Target, the mini-circle protein from Actinomycetes: MGSFDVGLDDERAQLDAFVEEYRSALEATLHQLTEEQARRRLVPSATTLLGLLKHVTWMQRVWFEECVGGTPRRELGLATTPDESFRLSDDDTVASVTAAHRAACATARTTVAELPLDAVVTGHRAGPRTLRWVYLQVLRELAHHCGHADILREQVTGAG

Starting design, an 85-residue minibinder: ELELRPALFDLEQYVHFRMQPGGVLVNSPAARRAERLANQLFDALDAPERDQARIAELKRQLRAAIARIENMDPDLRRYVMRVLQ

Structure prediction before any mutation:
């Protein structure tokens, strides 16, 4: 259900709809790109289109699996810092990173399914948060990086 | 302690979002070092038995890294530097 179609009286459904739109939008920035295009370094930082998708996958696992679910990121095998989460290995492809993102999103949906927005979650090392706060943080990260990805895709595909 | 974790998180988020394309910290080695040190300090605080000498050293190194970040929000710099004393 899109963000414009949700009911006025269901805050959880509204937040879910915005998050789902951004999840889809970020994946779409990689559609029909070659592996070289997805990895292309167009800015002085190490930021790439594929790296952005890998990073938001990590970010969602941190907030939903670690913060909400209580499993420490080291036990999940996750990078410890945001900078490390952008790093691509030779094995990373558009297909494999997209599949990992979809799996992380599925796990996130299951993890929060039975929790109210005012639930206090304690797995993040910065201290207690409400689930509502976690949604706001995830939304901020997704929106911010979708903006980056749109501009990078424009440069990759619009070279003309 | 109650202020330290929130301050470290605020610093990590500030640096993360500003090291992205177009951000004022995109080419800042000091910002990258500050991010790594903040995470090491989180790890030291989370250790089953805390090494106070290690924590004090990480705070000192983090203060030095933060002092070298150019174009950092001055209110955030003052806040984090105070908490790291």
């Amino acid at each position: 259900m899109g963000s414009f179609d949700v009911g006025l009286d269901d805050e959880r459904a509204q937040l879910d709809a915005f998050v789902e739109e951004y999840r889809s939008a970020l994946e779409a920035t990689l559609h029909q790109l070659t592996e070289e295009q997805a990895r292309r370094r167009l800015v002085p930082s190490a930021t790439t289109l594929l790296g952005l998708l890998k990073h938001v996958t990590w970010m969602q696992r941190v907030w939903f699996e670690e913060c909400v679910g209580g499993t420490p990121r080291r036990e999940l095998g996750l990078a410890t810092t945001p900078d490390e989460s952008f790093r691509l290995s030779d094995d990373d492809t558009v297909a494999s990173v997209t599949a990992a993102h979809r799996a992380a999103c599925a796990t996130a949906r299951t993890t929060v399914a039975e929790l109210p927005l005012d639930a206090v979650v304690t797995g993040h090392r910065a201290g207690p948060r409400t689930l509502r706060w976690v949604y706001l943080q995830v939304l901020r990260e997704l929106a911010h990086h979708c903006g980056h990805a749109d501009i990078l895709r424009e440069q990759v595909t619009g070279a003309g | 302690e109650l202020e330290l974790r929130p301050a470290l998180f605020d610093l990590e988020q500030y640096v993360h979002f500003r090291m992205q394309p177009g951000g004022v910290l995109v080419n800042s080695p000091a910002a990258r070092r500050a991010e790594r040190l903040a995470n090491q300090l989180f790890d030291a605080l989370d250790a089953p038995e805390r090494d106070q000498a290690r924590i004090a050293e990480l705070k000192r190194q983090l203060r030095a890294a933060i002092a070298r970040i150019e174009n950092m929000d001055p209110d955030l710099r003052r806040y984090v530097m105070r908490v790291l004393q």

The binder meets the site with its first two helices and the loop between them. On helix 1, binder F9 rests against target W63 and W133, while binder H16 hydrogen-bonds to target H55, E141 and H145. The loop lies near target S45, T47 and H148, and helix 2 runs past target R74, T81 and D83. Both helices reach the target loop carrying R125 and A126.

Every structure and binding outcome here is a prediction from a modeled interface, not a measurement. Each round applies its swaps to the running best, initially the starting design, and is compared with it.

## Round 1

Does the F17E+N39Y variant hold the target more tightly?

Prediction: Seemingly not; its grip loosens.

On helix 1, binder F17 lies against target R140, E141 and H144. Glutamate forms a salt bridge with R140 but sits close to the like-charged E141. On helix 2, binder Y39 contacts target T80, T81 and P82 but lacks asparagine's hydrogen bond to target R125. Either swap could be responsible, and neither is kept.

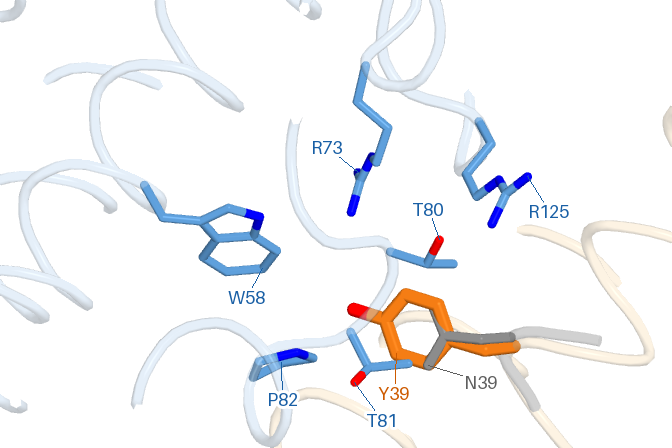
N39Y near target T80, T81, P82 and R125, with the old side chain gray, the new one orange and target residues blue. Throughout, dashed lines are the polar contacts of just the one model drawn; only those that persist from model to model count as bonds in the text.

## Round 2

What happens to binding with R5W+P6Y?

Prediction: It likely drops sharply.

Binder R5, early in helix 1, hydrogen-bonds to the backbone of target R125. Tryptophan leans on R125 without that bond, and tyrosine at position 6 only grazes the target, as proline does. Binder E12 also loses its salt bridge to R125. The missing polar links may explain the drop, and the starting design stays.

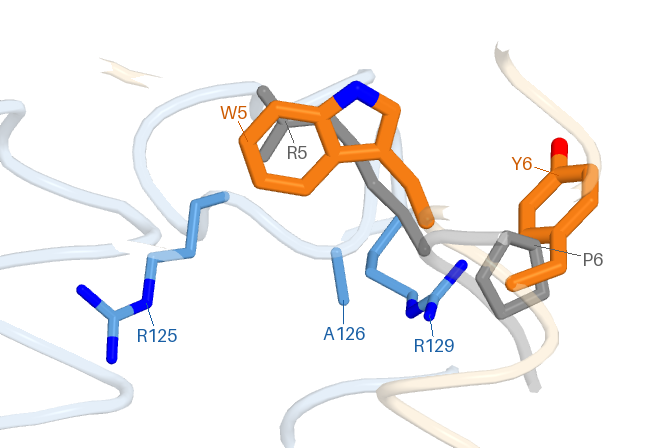
R5W+P6Y beside target R125, A126 and R129.

## Round 3

Does E12R improve or worsen binding?

Prediction: It worsens it.

Binder E12, on helix 1, touches target P82 and pairs with target R125. Arginine gives up both contacts and brings positive charge near target R73 and R125. Repulsion is a plausible cause, and the swap is dropped.

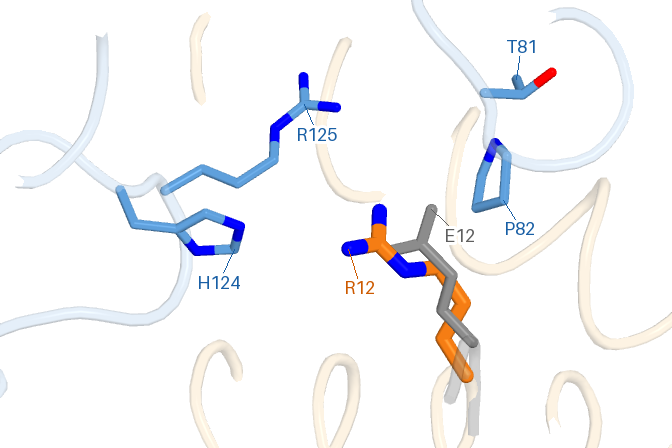
E12R with target T81, P82, H124 and R125.

## Round 4

Does binding rise after R32Y+N39D?

Prediction: Yes, it rises.

Both swaps sit on helix 2. Binder position 32 trades a salt bridge with target D83 for tyrosine packing there. Binder D39 turns asparagine's hydrogen bond with target R125 into a salt bridge and adds a hydrogen bond to target T80. Elsewhere, binder N27 gains a hydrogen bond to the backbone of target P44. An acid seems suited to this arginine-rich patch, but neither swap can take sole credit. Both enter the running best.

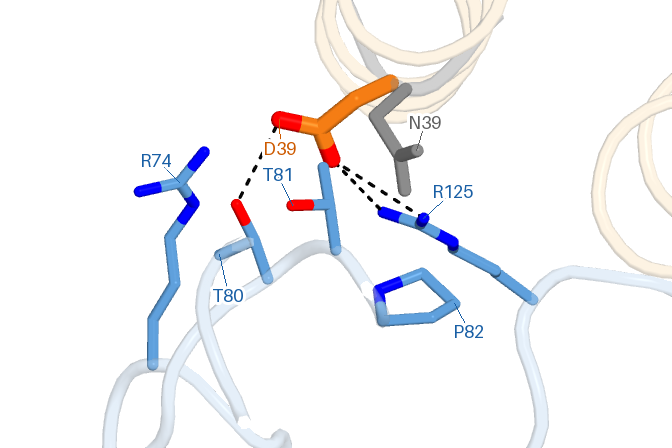
N39D among target R74, T80, T81, P82 and R125.

## Round 5

Does P6Q give the binder a tighter hold?

Prediction: Seemingly yes.

Binder P6, on helix 1, only brushes target A126. The longer, polar glutamine hydrogen-bonds to target R129, probably adding an anchor on that loop. Binder V26 also picks up contact with target P44. P6Q is carried forward.

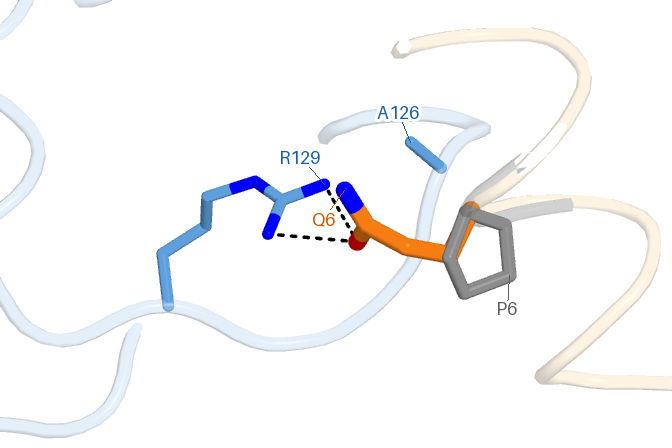
P6Q beside target A126 and R129.

## Round 6

How does binding respond to V15L+A38I?

Prediction: It likely goes down.

Neither position, on helices 1 and 2 respectively, keeps a lasting contact with the target before or after. Yet binder V26 and N27 both let go of target P44. The bulkier side chains may disturb the binder's own packing, though the contacts do not establish this. The pair is discarded.

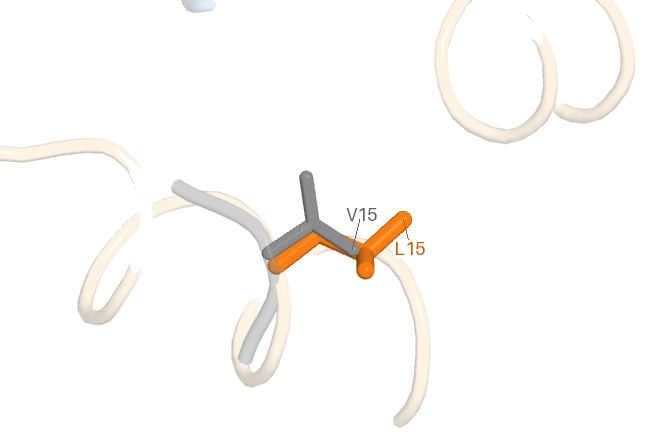
V15L, with no target residue close enough to draw.

## Round 7

Is binding improved or worsened by Q13H+F42E?

Prediction: Worsened, by a wide margin.

On helix 1, binder H13 replaces glutamine's glancing contacts with a hydrogen bond to target R140. On helix 2, binder E42 still lies against target R125 and adds a salt bridge. Binder D43 and D46 now pair with R125 too, while binder E12 loses that partner. Acids may be competing for one arginine, or the aromatic ring may be missed, but histidine could also contribute. Neither swap stays.

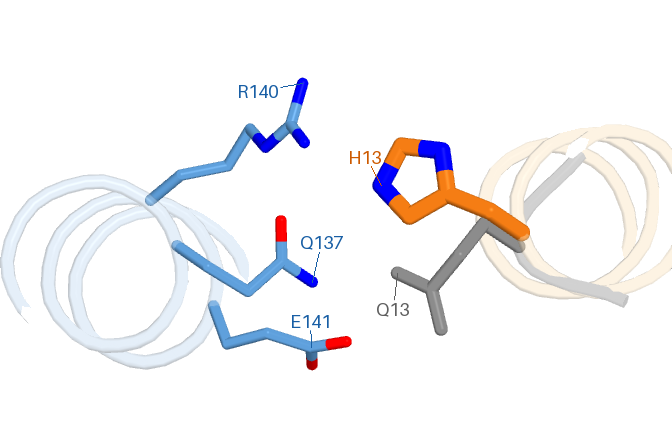
Q13H near target Q137, R140 and E141.

## Round 8

Is there a rise in binding after E1D+D39A?

Prediction: No, it stays about flat.

Binder position 1 does not engage the target with either acid. Alanine at position 39 still touches target T80 but loses the hydrogen bond to it and the salt bridge to target R125. Those bonds thus appear dispensable, a reason not to credit round 4 to aspartate alone. The running best retains E1 and D39.

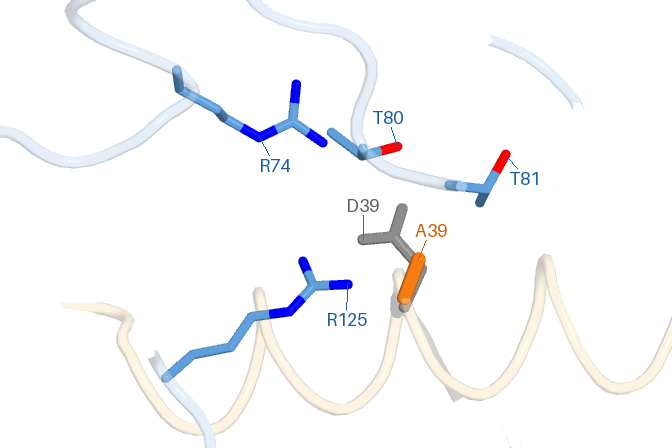
D39A with target R74, T80, T81 and R125.

## Round 9

Does the R5I+V26A variant grip more firmly?

Prediction: Seemingly not; its grip loosens greatly.

Binder I5 keeps contact with target A126, but its side chain cannot hydrogen-bond to the backbone of target R125. In the binder's loop, the smaller A26 loses valine's packing against target P44 and S45. Both replacements of R5 remove the same bond and accompany large predicted losses, though neither is tested alone. The running best is unchanged.

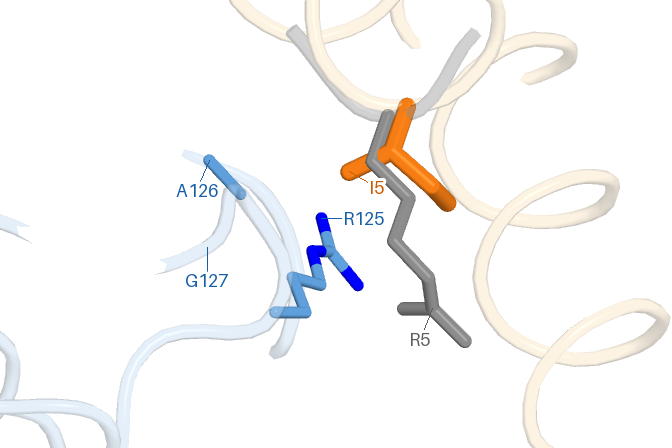
R5I beside target R125, A126 and G127.

## Round 10

What does H16Y do to binding?

Prediction: It likely lowers it.

Binder H16, on helix 1, hydrogen-bonds to target H55, E141 and H145 and nestles against target P82 and F86. Tyrosine keeps all these partners, so the contacts do not explain the decline. The larger ring may simply fit less comfortably. Histidine stays.

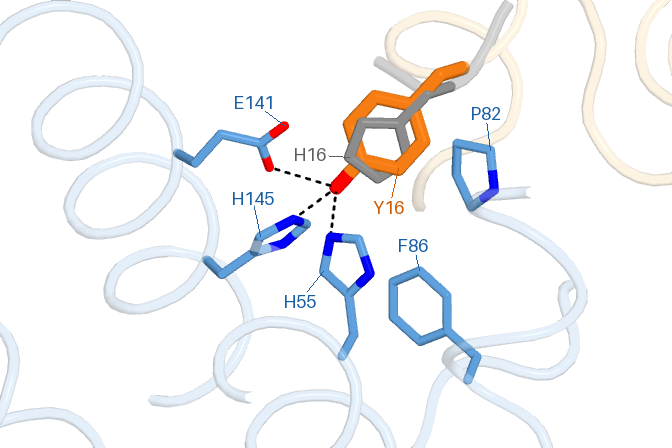
H16Y among target H55, P82, F86, E141 and H145.

## Round 11

Does D39R help or hurt binding?

Prediction: It hurts it badly.

Binder R39 still touches target T81 but loses aspartate's bonds to target T80 and R125. Since alanine loses those bonds with little predicted effect, the likelier problem is a long, positive side chain near target R74 and R125. D39 remains.

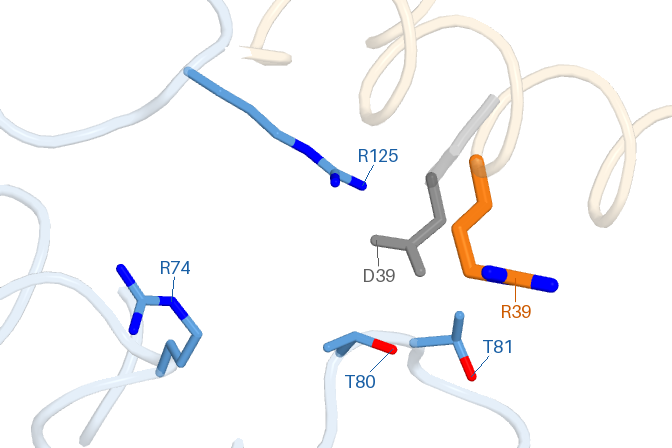
D39R near target R74, T80, T81 and R125.

## Round 12

Does binding increase with E57A?

Prediction: No, it stays roughly level.

Binder position 57 lies on helix 3, where neither glutamate nor alanine makes a stable target contact. That probably explains why removing the charge matters so little. The swap is not adopted.

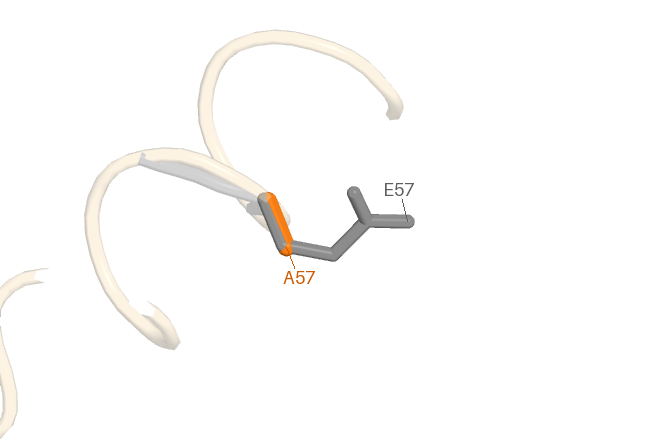
E57A, with no target residue within drawing range.

## Round 13

Does the F42V variant cling more tightly to the target?

Prediction: Seemingly not; its hold weakens.

On helix 2, valine contacts target R125 as phenylalanine does, but binder F9 loses target W63 and W133, and binder Q6 loses its bond to target R129. The broad ring may help seat the binder so that helix 1 meets its partners. F42 is retained.

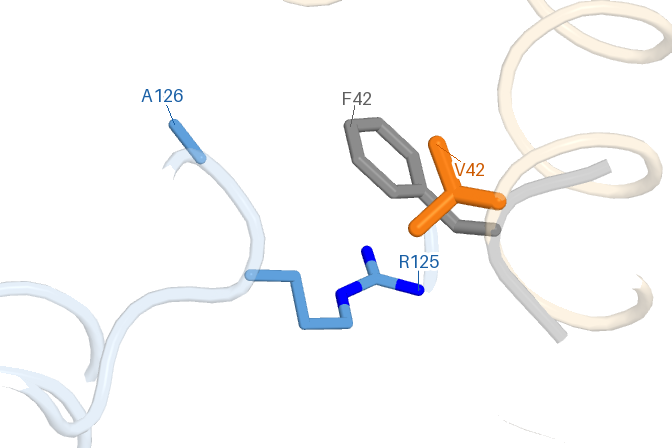
F42V beside target R125 and A126.

## Round 14

What happens to binding in the H16G variant?

Prediction: It likely goes down.

Glycine has no side chain to make histidine's hydrogen bonds with target H55, E141 and H145. The binder shifts position, and its F17 comes away from target R140 and H144. Together with round 10, this suggests a pocket that prefers a polar ring of histidine's size. The swap is set aside.

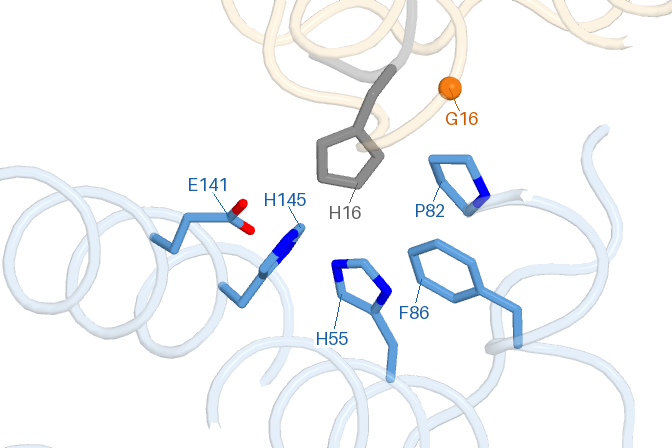
H16G with target H55, P82, F86, E141 and H145.

## Round 15

Can you tell whether V80I improves or worsens binding to the target?

Prediction: Neither; it looks neutral.

Binder position 80, on helix 4, has no persistent contact with the target as valine or isoleucine. This conservative swap seems to leave the interface alone, and the running best keeps valine.

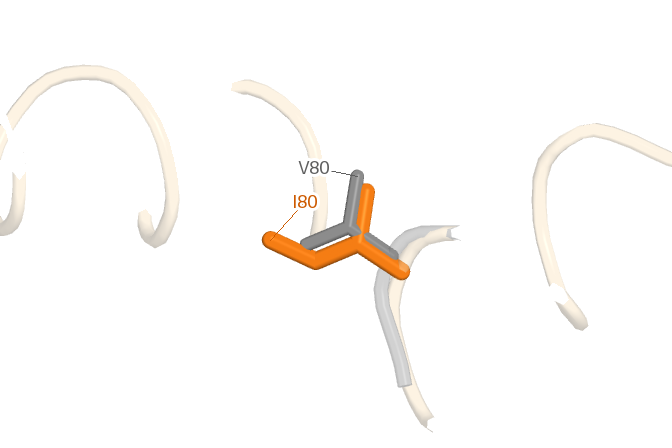
V80I, with no target residue near enough to show.

## Round 16

Does binding rise after D46L?

Prediction: Yes, it rises.

Binder D46, on helix 2, only skims target R125, whereas leucine packs against it. Arginine offers a hydrocarbon stem as well as a charged tip, and with binder E12 and D39 already supplying negative charge, nonpolar contact may be more useful here. D46L joins the running best.

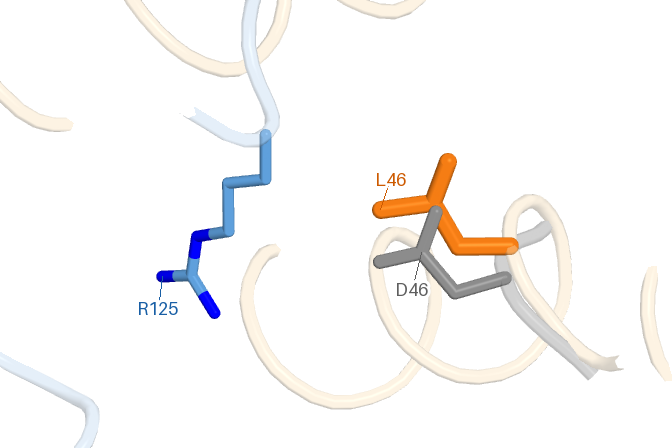
D46L beside target R125.

## Round 17

Does V15L+H16Y tighten the binder's grip?

Prediction: Seemingly not; it becomes much looser.

On helix 1, binder position 15 still does not engage the target, and Y16 keeps histidine's hydrogen-bond partners. Binder E35, however, loses its packing and backbone hydrogen bond with target D83. Both swaps feature in earlier predicted declines, so their costs may combine. Neither is kept.

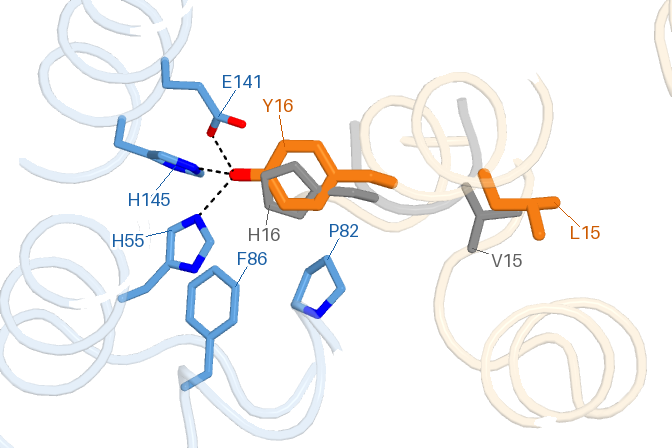
V15L+H16Y with target H55, P82, F86, E141 and H145.

## The overall best

The design from round 16 carries P6Q+R32Y+N39D+D46L and is predicted to bind far better than the start, with a confidently modeled interface.

Final sequence: ELELRQALFDLEQYVHFRMQPGGVLVNSPAAYRAERLADQLFDALLAPERDQARIAELKRQLRAAIARIENMDPDLRRYVMRVLQ

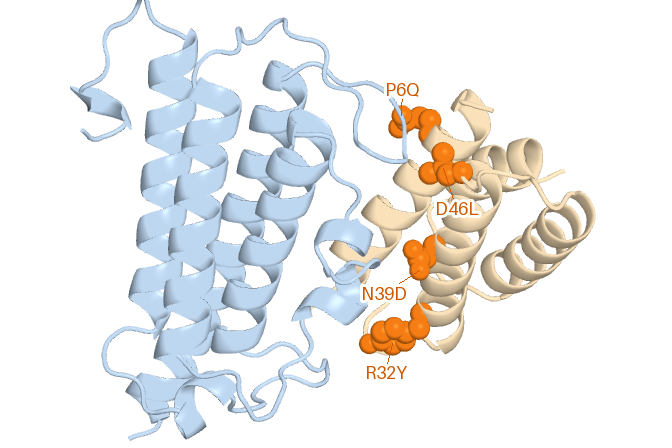
The whole final complex, with the target pale blue, the binder pale orange and side chains that differ from the start as orange spheres.

## What this target wants

On binder helix 1, the predictions favor histidine at 16 for the pocket of target H55, E141 and H145, an acid at 12 for target R125, and glutamine at 6 for target R129. Arginine at 5 and phenylalanine at 17 also look worth keeping, as does valine at 26 in the loop, though that evidence comes from paired swaps. Binder F9 supplies aromatic contact with target W63 and W133 but is never varied.

On helix 2, the predictions favor packing around target R125 from phenylalanine at 42 and leucine at 46. Tyrosine at 32 and aspartate at 39 are favored together, although alanine seems tolerated at 39.

The predictions argue against arginine at binder positions 12 and 39, a larger or much smaller residue at 16, and shrinking 42. More tentatively, they discourage extra bulk at 15 and 38 and crowding further acids around target R125.